Mutating a nanobody against an ArsR family transcriptional regulator

The target is an ArsR family transcriptional regulator from Pseudonocardiaceae, or possibly one domain of it: METDELGRLLFGRPCRLKLALWILDHPQRRFYQSEPPSDVIAQSAVGVELRRLASLGMLTESSGKERRRIYYDRTDSSLWSIIEAARRSLER

The starting binder is this nanobody, numbered sequentially along its chain: EVQLVESGGGLVQAGESLRLSCAASGSLSSMNTYGWYRQPPGKQREGVAAIYSDDNAAYAESVKGRFAISKANAKNTVYLQMNSLRPEDTAVYYCKVTKDVRRYWGQGTQVTVSS

Co-folded model of the target and the binder:
Amino acid sequence: METDELGRLLFGRPCRLKLALWILDHPQRRFYQSEPPSDVIAQSAVGVELRRLASLGMLTESSGKERRRIYYDRTDSSLWSIIEAARRSLER
Amino acid sequence: EVQLVESGGGLVQAGESLRLSCAASGSLSSMNTYGWYRQPPGKQREGVAAIYSDDNAAYAESVKGRFAISKANAKNTVYLQMNSLRPEDTAVYYCKVTKDVRRYWGQGTQVTVSS
Repeated sequence: METDELGRLLFGRPCRLKLALWILDHPQRRFYQSEPPSDVIAQSAVGVELRRLASLGMLTESSGKERRRIYYDRTDSSLWSIIEAARRSLER
Repeated sequence: EVQLVESGGGLVQAGESLRLSCAASGSLSSMNTYGWYRQPPGKQREGVAAIYSDDNAAYAESVKGRFAISKANAKNTVYLQMNSLRPEDTAVYYCKVTKDVRRYWGQGTQVTVSS
């Protein structure tokens, strides 16, 4: 099964799995909203999808009036284990 | 299938520099993400740096400003320039390539920084 098909069937959109995996692989817990590259997720979708993960408690959002970027921090949510399980299924 | 070979590790004194290389071969795409990870003695593997398909790079806080990741796409090679090394940088350093979601790891290269 291909990555995009698993993402579509299990999570509703291919970009959801790709984005979550990109976040897990990021060297820091913190990243800015436009940081994911376009082959992971289109910039027109990234804001909405990151807010979905934040609503699940998987990310926390931070931003300041003086900053030009919105930042997110990956949390220790147990829901991240679902993303790892999906990766393991594809690596088999 | 992707194969990775790290090189450039060694023993150095604090304040010195090392450059790690990782040559990737096999079935690669233009959308690979490369990364460096390290496992300090008695600790879990931790991320050090990543370089993405758009050449944007990200670093762990502990190495920002001292380490630089780069790649040579024509050679399928990724580098980690490590400057101002400290004893706490002592670790086995692993190269990683992510192709799609699949992660491929090298065997690791030892970096030891003496005080």

Every structure and binding outcome here comes from prediction, and none has been measured.

Mutant 1. We begin in the binder's CDR2 with S53D, which is predicted to diminish binding. Ser53 hydrogen-bonds to the target's Asp39, whereas with aspartate the nanobody finds no reliable placement. The mutation sets one carboxylate against another, so repulsion is a likely cause. The starting design remains the running best.

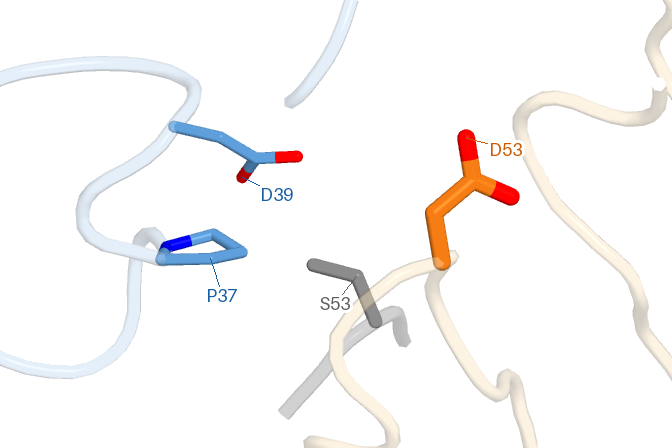
S53D beside target Pro37 and Asp39, with the old side chain in gray, the new one in orange and the target's residues in blue. These views use one predicted model apiece and draw its polar contacts as dashes; some don't hold up in repeat predictions, and the text doesn't count them.

Mutant 2. Next door, D54S is predicted to be deleterious. The binder's Asp54 only grazes Pro37, in a target loop, yet with serine the docking becomes uncertain. So faint a contact does not explain the result. We keep the aspartate.

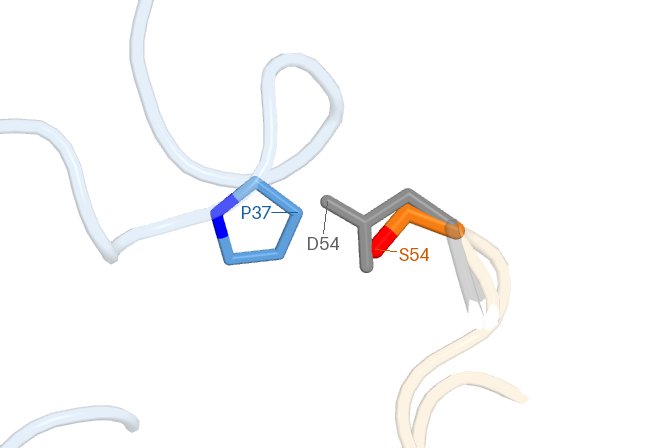
D54S near target Pro37, with the mutant laid onto the earlier design's pose.

Mutant 3. Y52F, also in CDR2, is predicted to boost binding greatly. The binder's Tyr52 rests against target Trp22, and phenylalanine keeps that contact while also engaging His26. Elsewhere, binder Asp54 settles against target Pro37 and the backbone of binder Glu61 hydrogen-bonds to target Gln28, although binder Arg102 loses its bond to the backbone of target Leu90. Burying a hydroxyl without a partner is costly, so removing it may let the ring sit more snugly. This mutant becomes the running best.

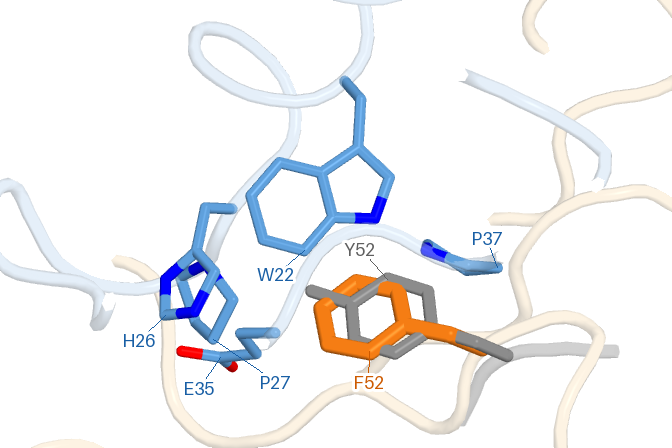
Y52F among target Trp22, His26, Pro27, Glu35 and Pro37.

Mutant 4. With D54L, the modelled interface deteriorates sharply. The binder's leucine lies against target Pro37 just as the aspartate does. A hydrophobic side chain might seem a natural partner for proline, but it adds no new contact, and the contacts give no reason for the drop. Asp54 stays.

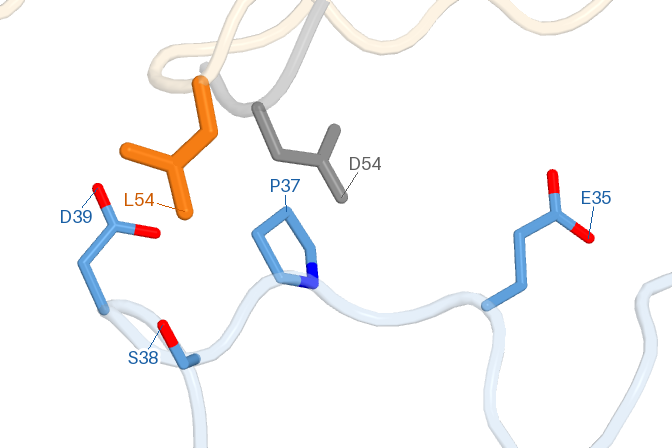
D54L near target Glu35, Pro37, Ser38 and Asp39.

Mutant 5. S53M is predicted to be strongly deleterious. Where the binder's serine bonds to target Asp39, methionine leaves the complex without a dependable arrangement. It is longer and has no hydroxyl to offer the carboxylate, and either difference could matter. We set it aside.

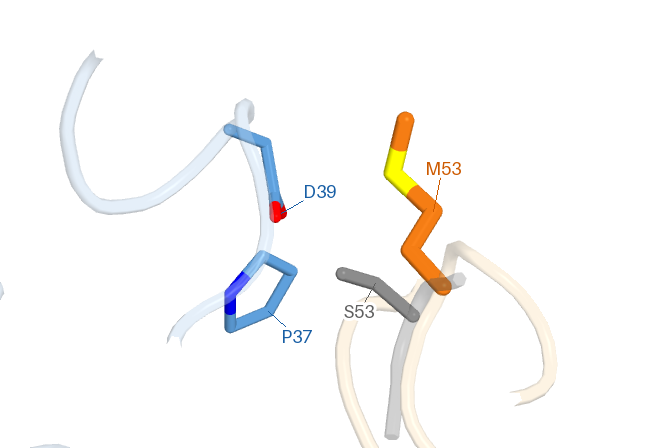
S53M beside target Pro37 and Asp39.

Mutant 6. S53G+D100I pairs a CDR2 mutation with one in CDR3, and is predicted to diminish binding severely. In the running best, Ser53 bonds to target Asp39, while Asp100 bonds to target Thr3 and sits near the like-charged target Glu2. The double mutant has no trustworthy pose. Isoleucine would relieve that repulsion, but neither new residue has a side chain that can hydrogen-bond. We cannot divide the blame, and neither mutation is kept.

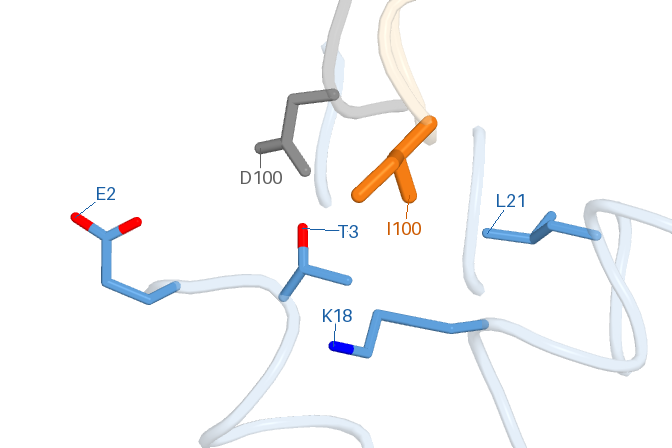
D100I near target Glu2, Thr3, Lys18 and Leu21.

Mutant 7. Y59F+R102T is predicted to be neutral. At binder position 59, at the end of CDR2, either ring just brushes target Gln28. In CDR3, Arg102 hydrogen-bonds to the backbone of target Glu91 and Arg92 and leans on Glu91, whereas threonine only leans there. Binder Val101 gains contact with target Arg87, while the bond from binder Glu61 to Gln28 and the salt bridge from binder Arg103 to Glu91 disappear. These polar contacts seem dispensable here, unless other changes offset their loss. The running best is unchanged.

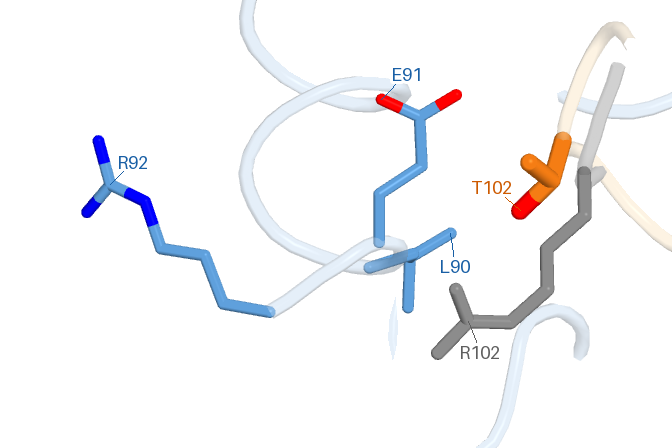
R102T beside target Leu90, Glu91 and Arg92.

Mutant 8. K99E reverses a charge in CDR3, and the modelled interface is about as good as before. Neither lysine nor glutamate makes lasting contact with the target, which probably explains the tolerance. Target Gln28 exchanges its bond to the backbone of binder Glu61 for one to the backbone of binder Gly47, and binder Val101 slips off target Leu21. With nothing gained overall, we keep Lys99.

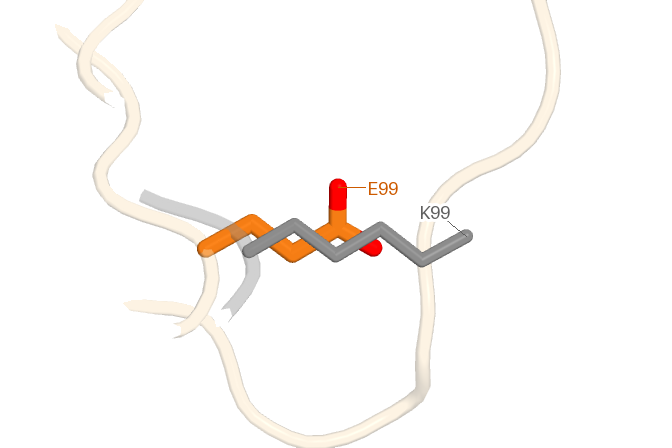
K99E, with no target residue close enough to be drawn.

Mutant 9. F52L is predicted to diminish binding greatly. The binder's Phe52 nestles against target Trp22 and His26, but with leucine no convincing complex emerges. Both side chains are hydrophobic, so that property alone is evidently not enough. The site seems to favor a flat aromatic face against the target's own rings. Phe52 stays.

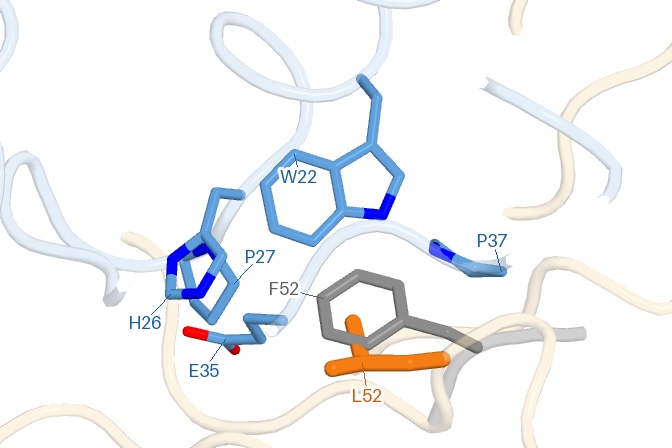
F52L, laid onto the earlier design's pose, among target Trp22, His26, Pro27, Glu35 and Pro37.

Mutant 10. With S53N, the modelled interface deteriorates badly. Like serine, the binder's asparagine hydrogen-bonds to target Asp39. However, binder Phe52 loses touch with target His26, and binder Glu61 loses its backbone bond to target Gln28. Perhaps the larger side chain makes its bond only by displacing the loop. Together with the earlier mutations here, this suggests that position 53 needs a donor that is also small, and we keep serine.

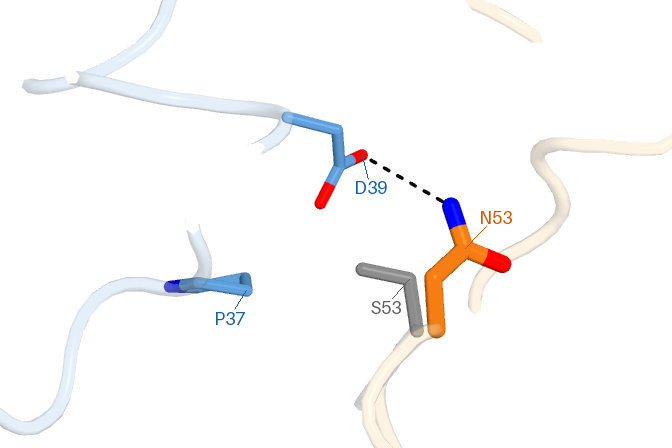
S53N beside target Pro37 and Asp39.

Mutant 11. We return to D54S, now with Phe52 in place, and it is again predicted to be deleterious. This time the complex holds a pose, with the binder's serine against target Pro37, as the aspartate is. The backbone bond from binder Glu61 to target Gln28 goes, but neutral mutants lose it too, so it is a weak explanation. Aspartate may help shape the CDR2 turn, and it stays.

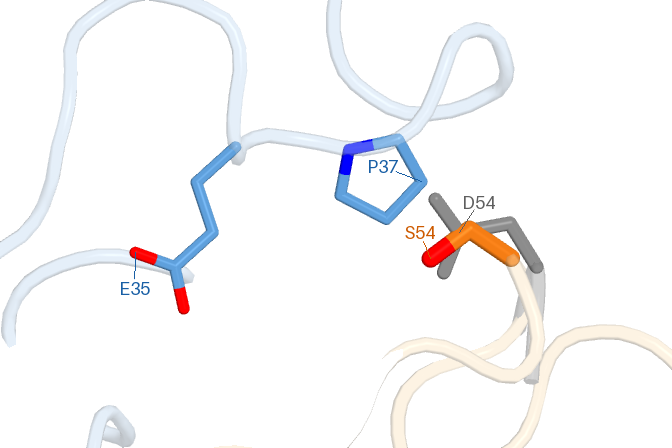
D54S near target Glu35 and Pro37.

Mutant 12. F52Y+R103E is predicted to be highly deleterious. In the running best, Phe52 meets target Trp22 and His26. Arg103, in CDR3, forms salt bridges with target Glu84 and Glu91 and lies along target Arg87 despite their like charges. The mutant cannot be placed with any certainty. Restoring tyrosine gives up an earlier gain, but the starting design does dock with Tyr52 and differs from this mutant only at position 103. That points to a cost from the glutamate too, probably repulsion from the acidic helix face. Both mutations are dropped.

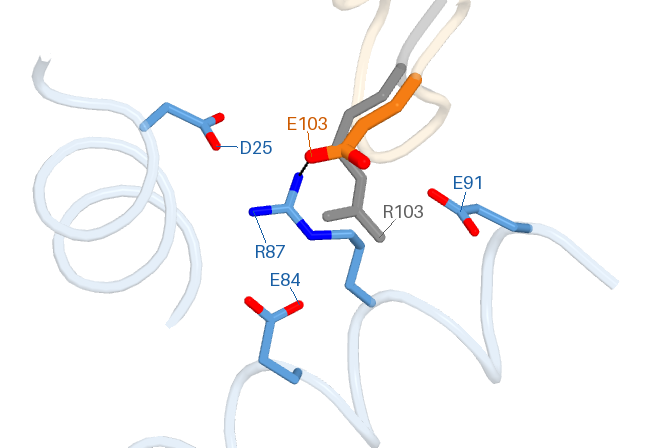
R103E among target Asp25, Glu84, Arg87 and Glu91.

Mutant 13. N56S, in CDR2, is predicted to diminish binding. The binder's Asn56 hydrogen-bonds to target Tyr32 in the starting design and lightly touches it in the running best. Serine has no persistent contact with the target, and the bond from binder Glu61 to target Gln28 is lost as well. The shorter side chain probably cannot reach the strand that carries Tyr32, so we keep asparagine.

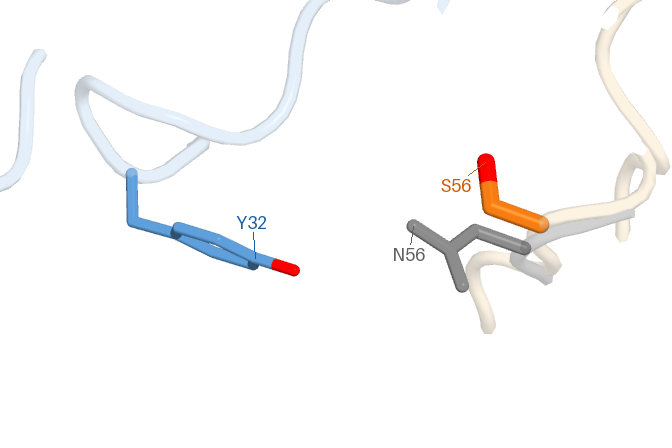
N56S near target Tyr32.

Mutant 14. With F52W+D54Y, the modelled interface deteriorates steeply. Binder Phe52 and Asp54 sit against target Trp22, His26 and Pro37, and once both are enlarged no credible pose remains. Crowding is plausible, but we cannot assign it to either ring, especially as Asp54 has resisted smaller replacements too. Neither mutation goes forward.

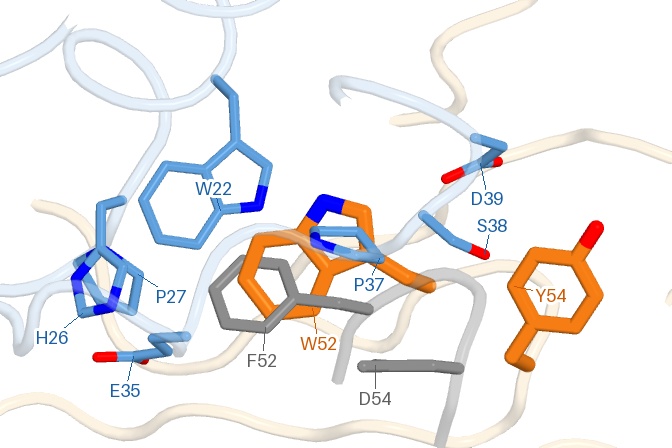
F52W+D54Y near target Trp22, His26, Pro27, Glu35, Pro37 and Asp39.

Mutant 15. Y59I+R102K is predicted to be beneficial. The binder's Tyr59 only skims target Gln28, whereas Ile59 hydrogen-bonds to it through the backbone. Lys102 gives up arginine's bonds to the backbone of target Glu91 and Arg92 but still rests against Glu91. Isoleucine may position the main chain better, and lysine, unlike the threonine we saw earlier, keeps a positive charge near that glutamate. Neither mutation is tested alone, so the credit belongs to the pair. Both enter the running best.

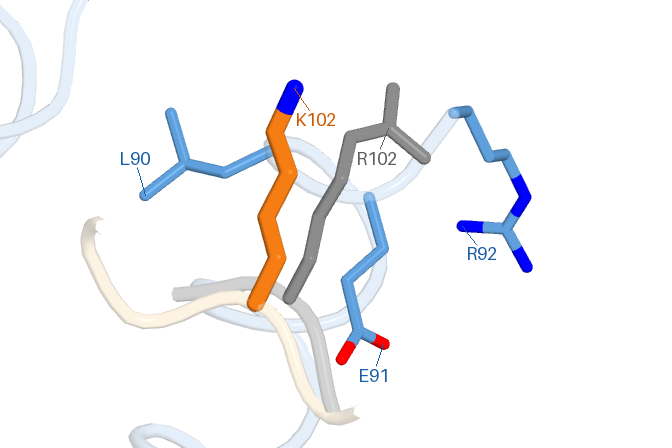
R102K beside target Leu90, Glu91 and Arg92.

Mutant 16. D54V+T98Y is predicted to diminish binding drastically. In the running best, Asp54 contacts target Pro37, and Thr98, in CDR3, sits just within reach of target Asp25 and Arg87. With both replaced, the nanobody has no well-defined position. Tyrosine may be too bulky against the target's helices, but other changes at position 54 fare poorly on their own, so valine could be responsible. We keep neither.

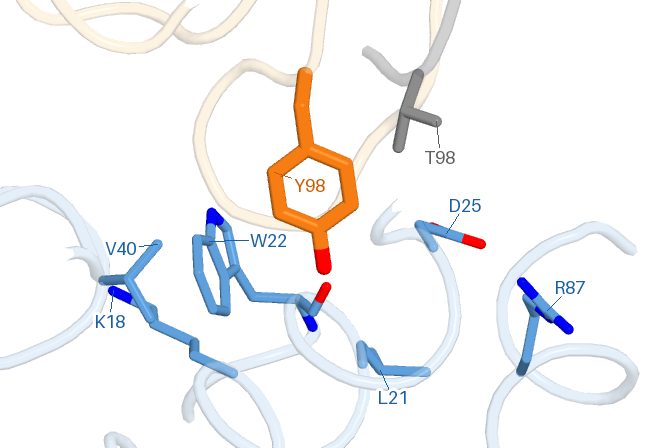
T98Y among target Lys18, Leu21, Trp22, Asp25, Val40 and Arg87.

Mutant 17. With V101G, in CDR3, the modelled interface improves. The binder's Val101 presses against target Thr3, Leu21 and Leu90, and its backbone hydrogen-bonds to target Arg87. Glycine surrenders the side-chain contacts but retains the backbone bond. Meanwhile binder Thr98 gains a hydrogen bond to target Asp25, and the backbone of binder Asp100 gains one to target Thr3. A smaller, more flexible residue may let the loop settle closer to the helices, outweighing the lost packing. This mutant becomes the running best.

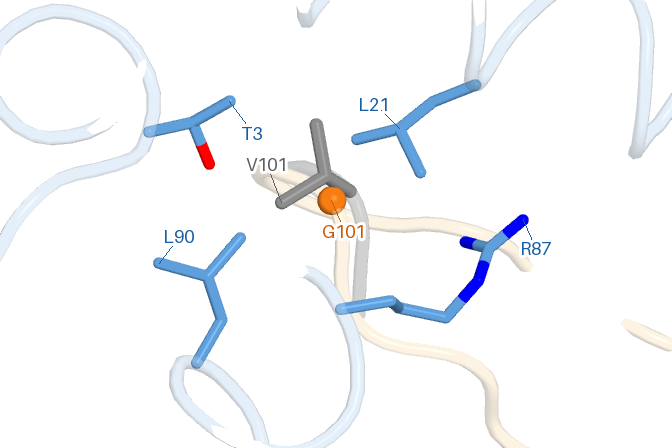
V101G among target Thr3, Leu21, Arg87 and Leu90.

The best design overall carries Y52F+Y59I+V101G+R102K. Its interface is modelled with confidence, and it is predicted to bind far better than the starting nanobody.

Its sequence is: EVQLVESGGGLVQAGESLRLSCAASGSLSSMNTYGWYRQPPGKQREGVAAIFSDDNAAIAESVKGRFAISKANAKNTVYLQMNSLRPEDTAVYYCKVTKDGKRYWGQGTQVTVSS

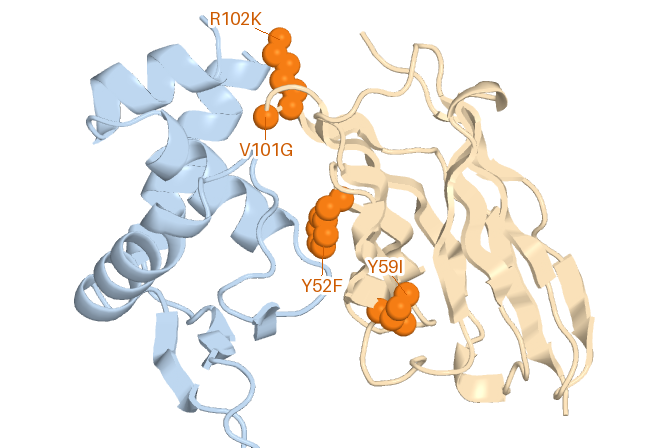
The whole final complex, with the target in pale blue, the binder in pale orange and the side chains that differ from the start as orange spheres.

So what does this target want from a binder? In CDR2, the predictions favor a plain aromatic ring at position 52, with phenylalanine against target Trp22 and His26. They favor a small hydrogen-bond donor, Ser53, at target Asp39, along with Asp54 beside target Pro37 and an Asn56 long enough to bond to target Tyr32. Binder Ala50 and Ala58 fit against target Pro27, with Ala58 also meeting His26, though neither has been varied.

Along the target's helices, the predictions favor positive and polar partners. Target Asp25 takes a salt bridge from binder Lys96, a hydrogen bond from binder Thr98 and, on its backbone, a bond from framework Tyr37. Binder Arg103 pairs with target Glu84 and Glu91. At the tip of CDR3, glycine is favored over valine at position 101, with the loop's backbone bonding to target Thr3 and Arg87. Binder Lys102, resting against target Leu90 and Glu91, is favored together with Ile59, while position 99 accepts either charge.

The predictions argue against acidic residues at binder positions 53 and 103, where they would face the target's carboxylates. They also disfavor anything larger than serine at 53, tyrosine or leucine at 52, and a shortened side chain at 56. Finally, they favor leaving Asp54 alone, since every mutant that replaces it fares worse, however modest its contact looks.